Interface mutations in a minibinder against a tRNA-binding domain-containing protein

A site built from loops and strands poses a mixed chemical problem: nonpolar side chains lie beside charged groups and exposed backbone, which are costly to bury without partners. Such a site on a tRNA-binding domain-containing protein was the target of a 70-residue minibinder. All structures and binding outcomes were predictions, with no measured affinities behind them.

Target sequence: MKEQIDYSDFDKIDMRIGRVVRVEDFVEAIKPAYKVWVDLGPEIGVKQSSAQILKHQSKEDLLNKLVVCVVNFPPKQIGPFRSEVLIIGAHDGTEDPGNWIVIRPIKEVPLGGIIK

Starting binder sequence: SNMSREEKRKVLIALLKKYAEKTGNKNIDVEKAAEILLEEAKEAATKQEVIDVLKEFYGEQLGPKYKSNY

Modelled complex:
């Protein structure tokens, strides 16, 4: 278990709701991943992400779905692709490639919705 | 010594295959990845400089399994 934190530590993480608008294979990545584009609403716009989520989610499963993104990390260069946001996932407990499962809201919410 | 483009390509393909095997990625297109890296490594003259370009370009993806879902 990680050390205790306080509210101000948690509040530093900017998490938003976005909708997946485009998904492509990331064939040049060393770790198996999709390239994912997420519409995070009018304030933030469309951002791109590399996500290691192939095992449990097809492109069709992801397209037009709401996902949770961390938006305030520095962008990360992954080969020719600049990953701008982190799509939140849960580990499936295996050693298999692409083994993260995306976390989604139970109901529809506005794009760019703040998560606390 | 100055490496030819083809010599650089062979080094890059071999390294990409090695790293992808360690991550379990059987679907990598090493030819496409190597071609992209060749543009980044066009000024590299030595094998070590070519390796350094790959490391810079892929960064944390060369790190341990499970470090990130990024």
């Amino acid at each position: 278990m990680k050390e205790q934190i306080d509210y101000s530590d948690f509040d530093k993480i900017d998490m938003r709701i976005g909708r997946v608008v485009r998904v492509e294979d990331f064939v040049e990545a060393i770790k198996p991943a999709y390239k994912v584009w997420v519409d995070l609403g009018p304030e933030i716009g469309v951002k791109q992400s590399s996500a290691q989520i192939l095992k449990h989610q097809s492109k069709e499963d992801l397209l037009n779905k709401l996902v949770v993104c961390v938006v305030n990390f520095p962008p990360k260069q992954i080969g020719p692709f600049r990953s701008e946001v982190l799509i939140i996932g849960a580990h499936d407990g295996t050693e298999d490639p692409g083994n993260w499962i995306v976390i989604r809201p139970i109901k529809e919410v506005p794009l760019g919705g703040i998560i606390k | 010594s100055n490496m030819s483009r083809e010599e650089k390509r062979k080094v890059l393909i071999a390294l990409l295959k090695k790293y992808a095997e360690k991550t379990g990625n059987k679907n990598i297109d090493v030819e496409k990845a190597a071609e992209i890296l060749l543009e980044e490594a066009k000024e590299a003259a030595t094998k070590q400089e070519v390796i350094d370009v790959l490391k810079e370009f892929y960064g944390e993806q060369l790190g341990p399994k499970y470090k990130s879902n990024y």

Each mutant was made from, and compared with, the baseline, the best design up to that point. Residues belong to the binder unless attributed to the target.

The mutation p.Gln61Trp replaced a loop glutamine that touched target Ala29, Ile30, Lys31 and Ile78 and hydrogen-bonded to the backbone of target Ile30 and Lys31. The mutant was expected to bind about as tightly and was not kept. Tryptophan lost those bonds but reached target Phe26, Ala33 and Ser50, so broader packing may have compensated.

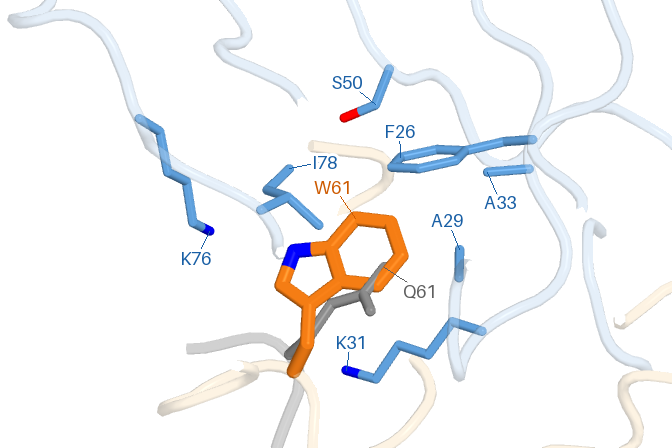
The p.Gln61Trp site, with the old side chain gray, the new one orange and target residues, including Phe26, Lys31 and Ile78, blue. The close-ups each come from a single predicted structure, whose polar contacts are dashed; the text goes by what most predictions agree on, which may be fewer bonds.

In helix 1, p.Ala20Arg replaced an alanine that grazed target Ile30. Against the baseline, it ranked lower for predicted binding. No reliable complex was obtained, although a long, charged side chain may have been hard to accommodate there.

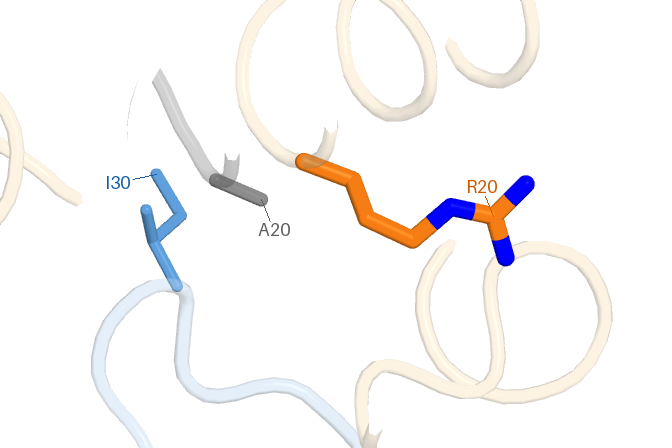
The p.Ala20Arg site with target Ile30.

The loop pair p.Leu62Val/p.Pro64Glu altered a leucine marginally touching target Ile30 and a proline whose backbone hydrogen-bonded to target Lys31. It was judged neutral for predicted binding and set aside. Val62 remained peripheral and Glu64 lost the bond, which therefore seemed dispensable in this combination.

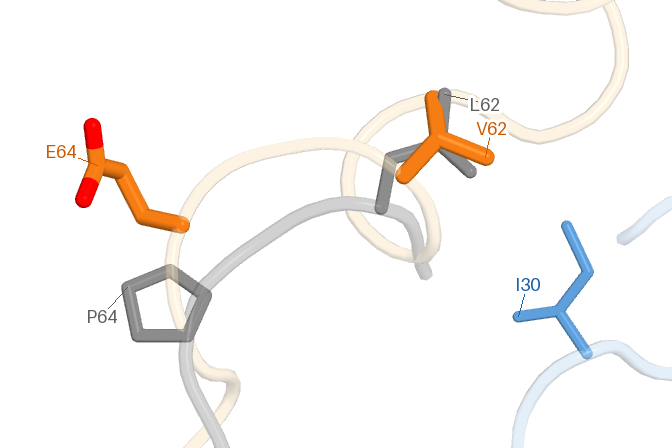
The p.Leu62Val/p.Pro64Glu sites with target Ile30.

In p.Tyr19Phe/p.Gly63Asp, the helix 1 tyrosine had rested on target Ile30, and the loop glycine had skimmed target Lys31. The pair was predicted to improve binding and became the baseline. Phe19 kept the packing, while the backbones of Asp63 and Tyr66 gained hydrogen bonds to target Lys31. A less polar ring or a less flexible loop could have helped, but neither mutation was tested alone.

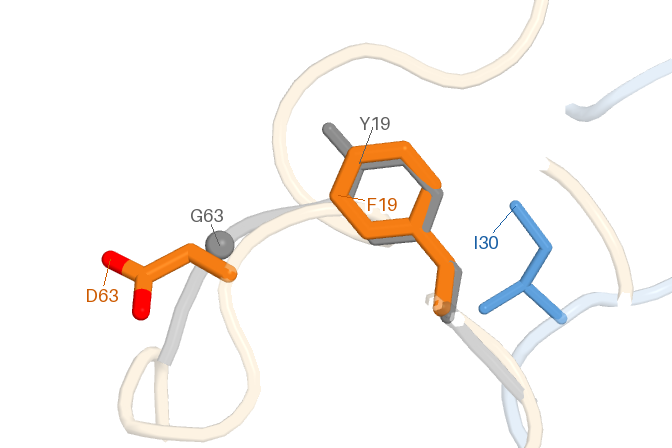
The p.Tyr19Phe/p.Gly63Asp sites with target Ile30.

In helix 3, p.Phe57Tyr modified a residue that lay against target Gln77 and Gly79 and shared a backbone hydrogen bond with the latter. It rendered the modelled binder neither more nor less potent and was not retained. The contacts persisted, suggesting that the hydroxyl added little.

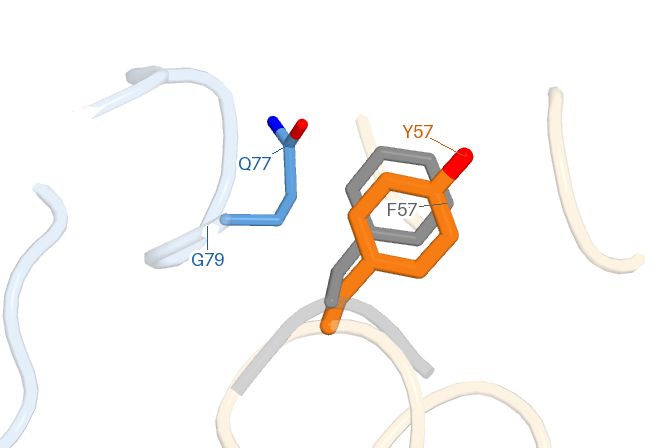
The p.Phe57Tyr site with target Gln77 and Gly79.

The pair p.Glu60Gln/p.Gln61Phe replaced a loop glutamate salt-bridged to target Lys76 and the glutamine bonded to the backbone of target Ile30. The mutant was expected to bind far less tightly. It could not be placed reliably, and the loss of either polar interaction may have contributed.

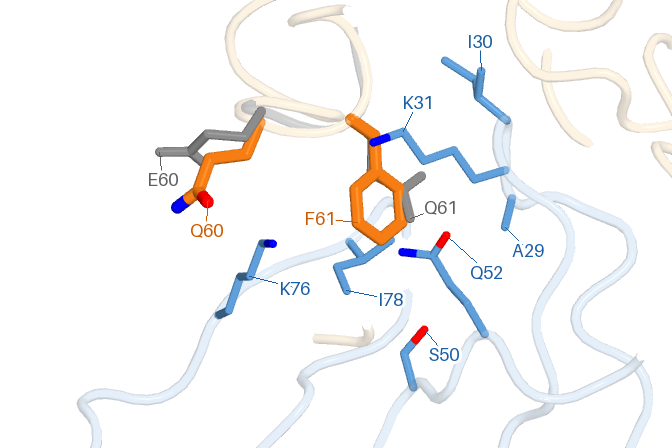
The p.Glu60Gln/p.Gln61Phe sites with target residues including Ile30, Lys31 and Lys76.

The single mutation p.Gln61Leu removed the same glutamine, which also leaned on target Lys31 and Ile78. It ranked below the baseline for predicted binding. The bound geometry was uncertain, but leucine, though similar in size, lacks the amide that hydrogen-bonded to the target backbone, a plausible cause.

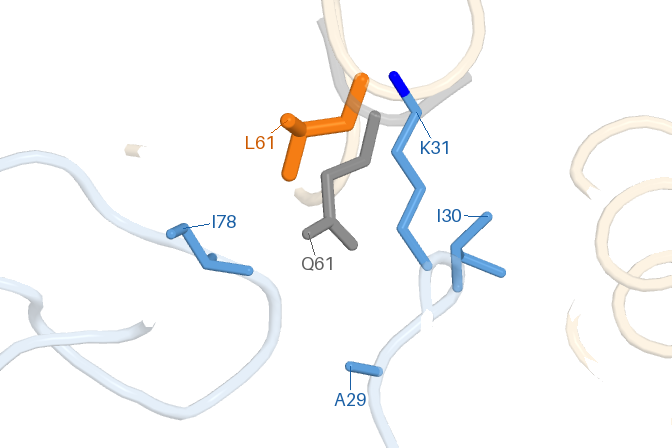
The p.Gln61Leu site with target Ala29, Ile30, Lys31 and Ile78.

The pair p.Phe19Leu/p.Gly24Thr changed the ring covering target Ile30 and a loop glycine at the edge of target Pro97. It was judged a large loss for predicted binding. No dependable arrangement emerged, leaving reduced packing and strain in the loop as possible, unseparated causes.

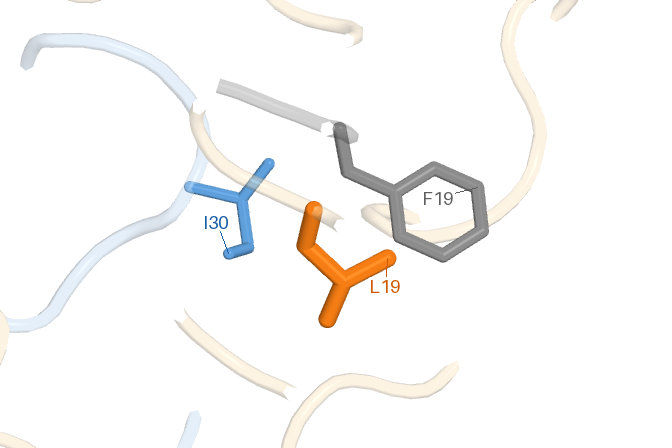
The p.Phe19Leu site with target Ile30.

The mutation p.Asp63Leu replaced the loop aspartate whose backbone bonded to target Lys31. It was predicted to impair binding. Leu63 hardly reached that lysine, Gln61 stopped packing against it, and Phe57 lost contact with target Gln77. Aspartate may have supported a better-fitting loop conformation than leucine did.

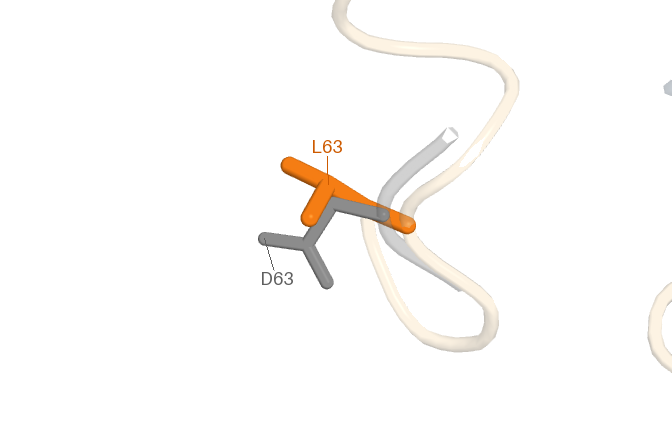
The p.Asp63Leu site, with no target residue near enough to draw.

In helix 2, p.Ile36Phe replaced an isoleucine touching target Glu28 and Pro80. It rendered the modelled binder far more potent and was carried forward. Phe36 lay against target Gly79 and Pro80, and Gln61 regained packing with target Ile30. Glycine leaves the backbone accessible and proline pairs well with aromatic rings, which likely suited the flat side chain.

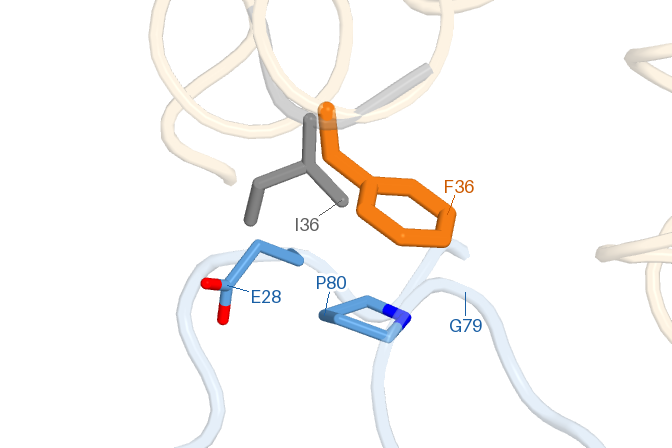
The p.Ile36Phe site with target Glu28, Gly79 and Pro80.

In p.Tyr58Leu/p.Asn69Tyr, the helix 3 tyrosine had spanned target Ile30 and Gly79 and hydrogen-bonded to the backbone of target Glu28. The asparagine, in the C-terminal tail, had only brushed target Gln52, Leu86 and Trp100. The mutant was expected to bind far less tightly and yielded no trustworthy complex. Losing the well-connected Tyr58 was a plausible cause, although added bulk at position 69 could not be excluded.

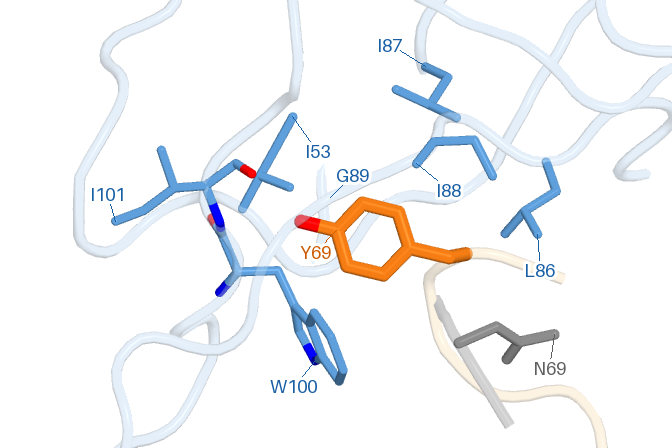
The p.Asn69Tyr site with target residues including Leu86, Ile87 and Trp100.

The tail mutation p.Ser68Thr altered a serine in faint contact with target Gln52. It ranked level with the baseline for predicted binding and was dropped. The backbones of Thr68 and Asn69 gained hydrogen bonds to target Gln52, perhaps merely replacing bonds to water.

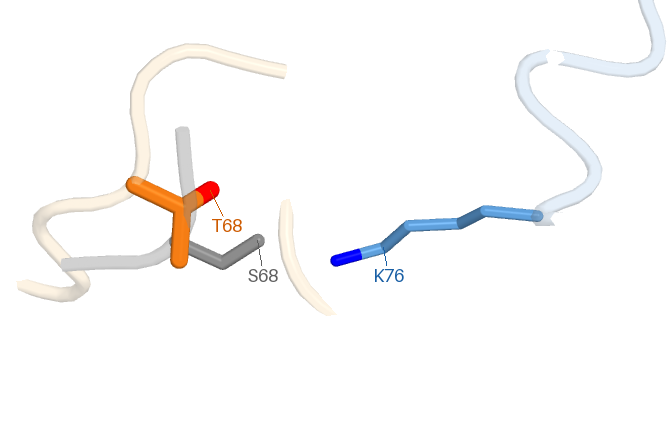
The p.Ser68Thr site with target Lys76.

The mutation p.Gln61Trp was then made in the current baseline, where glutamine bonded to the backbone of target Ile30 and Lys31 and also touched target Ile78. It was judged a loss for predicted binding. Tryptophan reached target Ala33, Ser50 and Gln52 but made neither bond, and Asn25 lost its bond to target Ile30. That additional loss may explain why a mutation tolerated earlier was costly in this background.

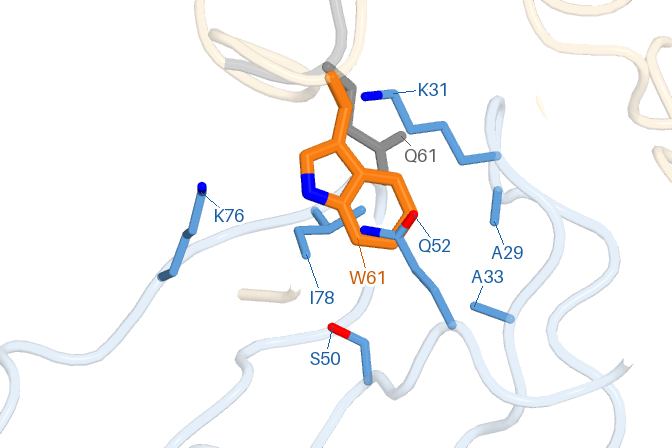
The p.Gln61Trp site with target residues including Lys31, Ala33, Ser50 and Gln52.

The pair p.Lys32Asn/p.Tyr70His changed a helix 2 lysine salt-bridged to target Glu28 and the terminal tyrosine resting on target Val85 and Leu86. It was predicted to make little difference to binding and was not adopted. Asn32 hydrogen-bonded to target Glu28, and His70 to target Gln52 and Val85, so gains and losses may have balanced.

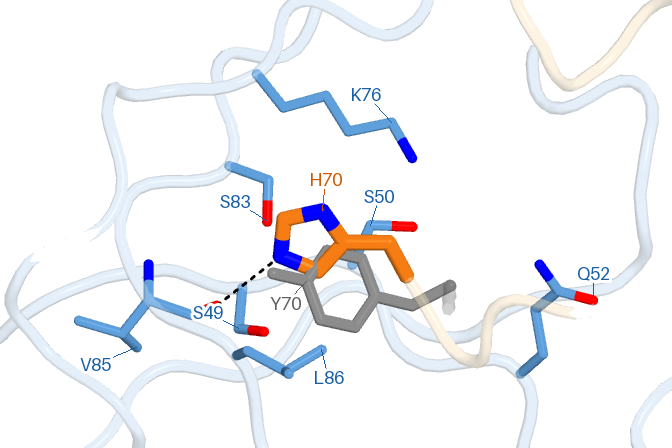
The p.Tyr70His site with target residues including Gln52, Lys76, Val85 and Leu86.

The mutation p.Ile28Trp enlarged a loop residue nestled against target Ala29 and Ile30. It rendered the modelled binder far less potent. Trp28 traded that packing for a hydrogen bond to the backbone of target Ala29, while Asn25 and Gln61 lost bonds to target Ile30 and Lys31, respectively. The bulky indole apparently disturbed its neighbors.

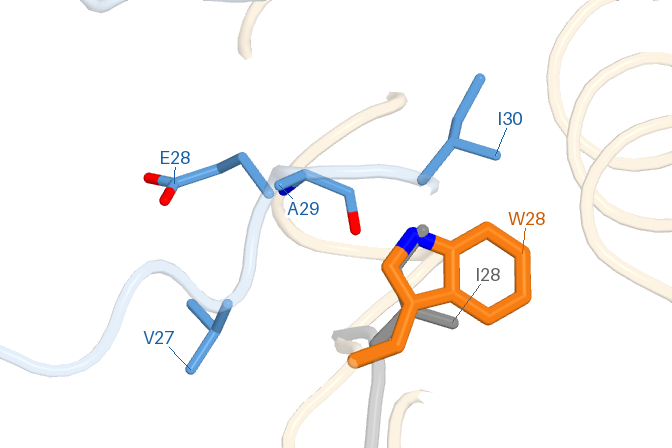
The p.Ile28Trp site with target Val27, Glu28, Ala29 and Ile30.

In helix 1, p.Thr23Ala shortened a residue that touched target Ile30 and Lys31 and hydrogen-bonded to the former's backbone. The mutant was expected to bind more tightly and became the baseline. Ala23 kept the packing without the bond. The contacts did not explain the gain, though a smaller residue may have fitted more easily.

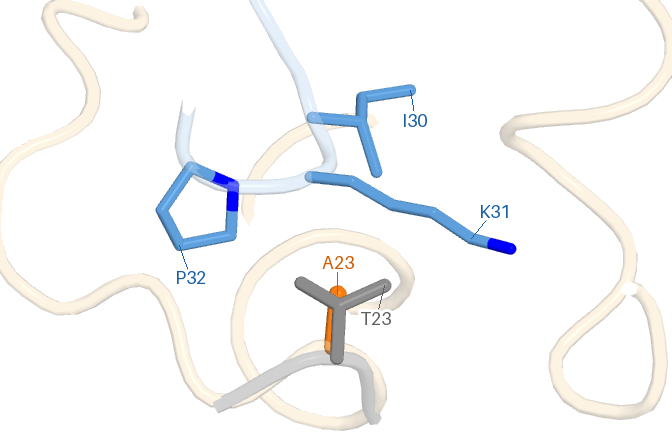
The p.Thr23Ala site with target Ile30, Lys31 and Pro32.

The mutation p.Asn27Asp affected a loop residue with no persistent target contact. It ranked about equally for predicted binding, and the baseline stood. Aspartate likewise found no partner, presumably leaving the interface undisturbed.

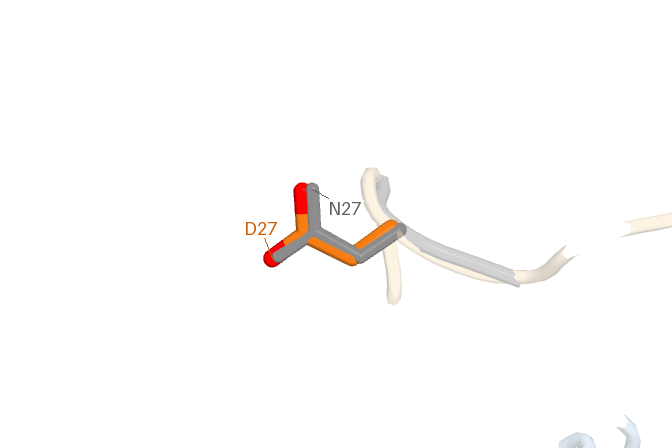
The p.Asn27Asp site, with no target residue near enough to draw.

In the tail, p.Lys67Met replaced a lysine salt-bridged to target Glu95. It was judged neutral for predicted binding and was not kept. Methionine instead met target His91 and Trp100, possibly exchanging a charge pair for packing of similar worth.

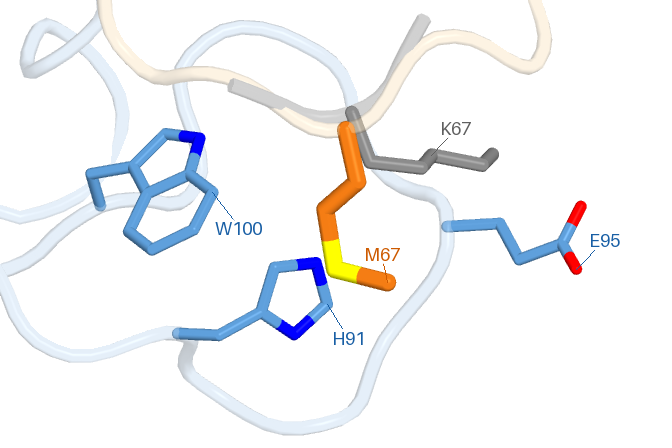
The p.Lys67Met site with target His91, Glu95 and Trp100.

The pair p.Ala23Trp/p.Gln61Tyr enlarged two residues that touched target Ile30 and Lys31, the glutamine also bonding to their backbone. It was predicted to impair binding severely. Trp23 retained the packing and Tyr61 contacted target Lys31, Lys76 and Ile78, but the glutamine's bonds disappeared, as did the Tyr66 bond to target Lys31 and the Lys67 salt bridge. Crowding by either ring may have been responsible.

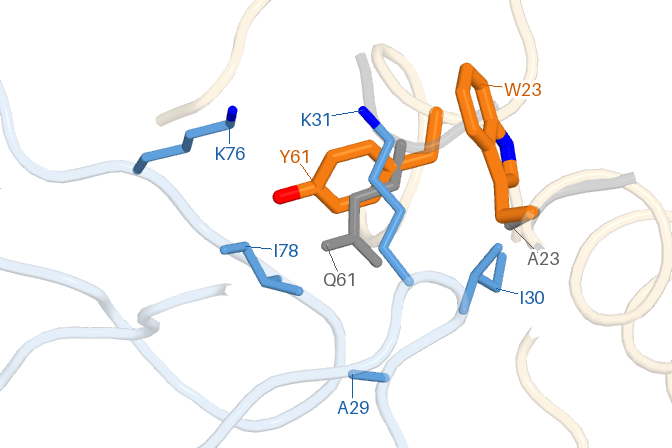
The p.Ala23Trp/p.Gln61Tyr sites with target residues including Ile30, Lys31 and Ile78.

The best design overall carried p.Tyr19Phe/p.Thr23Ala/p.Ile36Phe/p.Gly63Asp. It ranked far above the starting binder for predicted binding, and its interface was modelled with confidence.

Final binder sequence: SNMSREEKRKVLIALLKKFAEKAGNKNIDVEKAAEFLLEEAKEAATKQEVIDVLKEFYGEQLDPKYKSNY

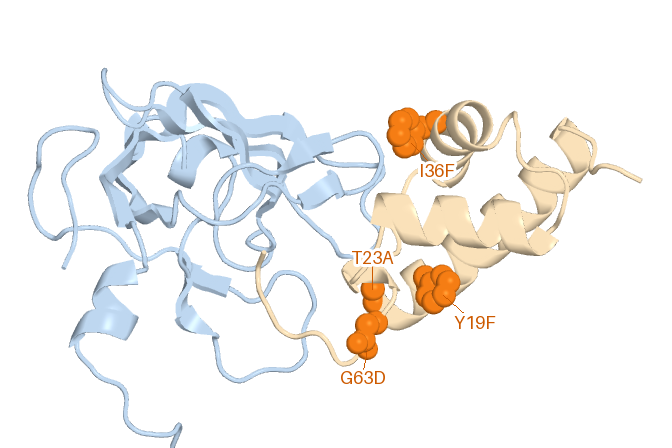
The final complex, with the target pale blue, the binder pale orange and side chains differing from the start as orange spheres.

The predictions favored a binder that surrounded target Ile30 with nonpolar surface, supplied by Leu16, Phe19, Ala23, Ile28 and Tyr58, while satisfying the backbone of that target loop through Asn25, Asp29, Tyr58 and Gln61. They also favored aromatic rings at positions 36 and 57 around target Gly79, with Phe36 giving the largest gain from a single mutation. Alanine was preferred to threonine at position 23 and aspartate to leucine at 63, and no replacement surpassed glutamine at 61.

Lys32, Glu60 and Lys67 paired with target Glu28, Lys76 and Glu95, respectively, although mutants lacking either lysine held their rank, and extra hydrogen bonds from the tail brought no evident benefit. The predictions disfavored arginine at position 20, tryptophan at 28 and, in the later baselines, nonpolar or aromatic residues at 61. Leucine at 19 or 58 and tryptophan at 23 also warranted caution, though each was seen only in a double mutant.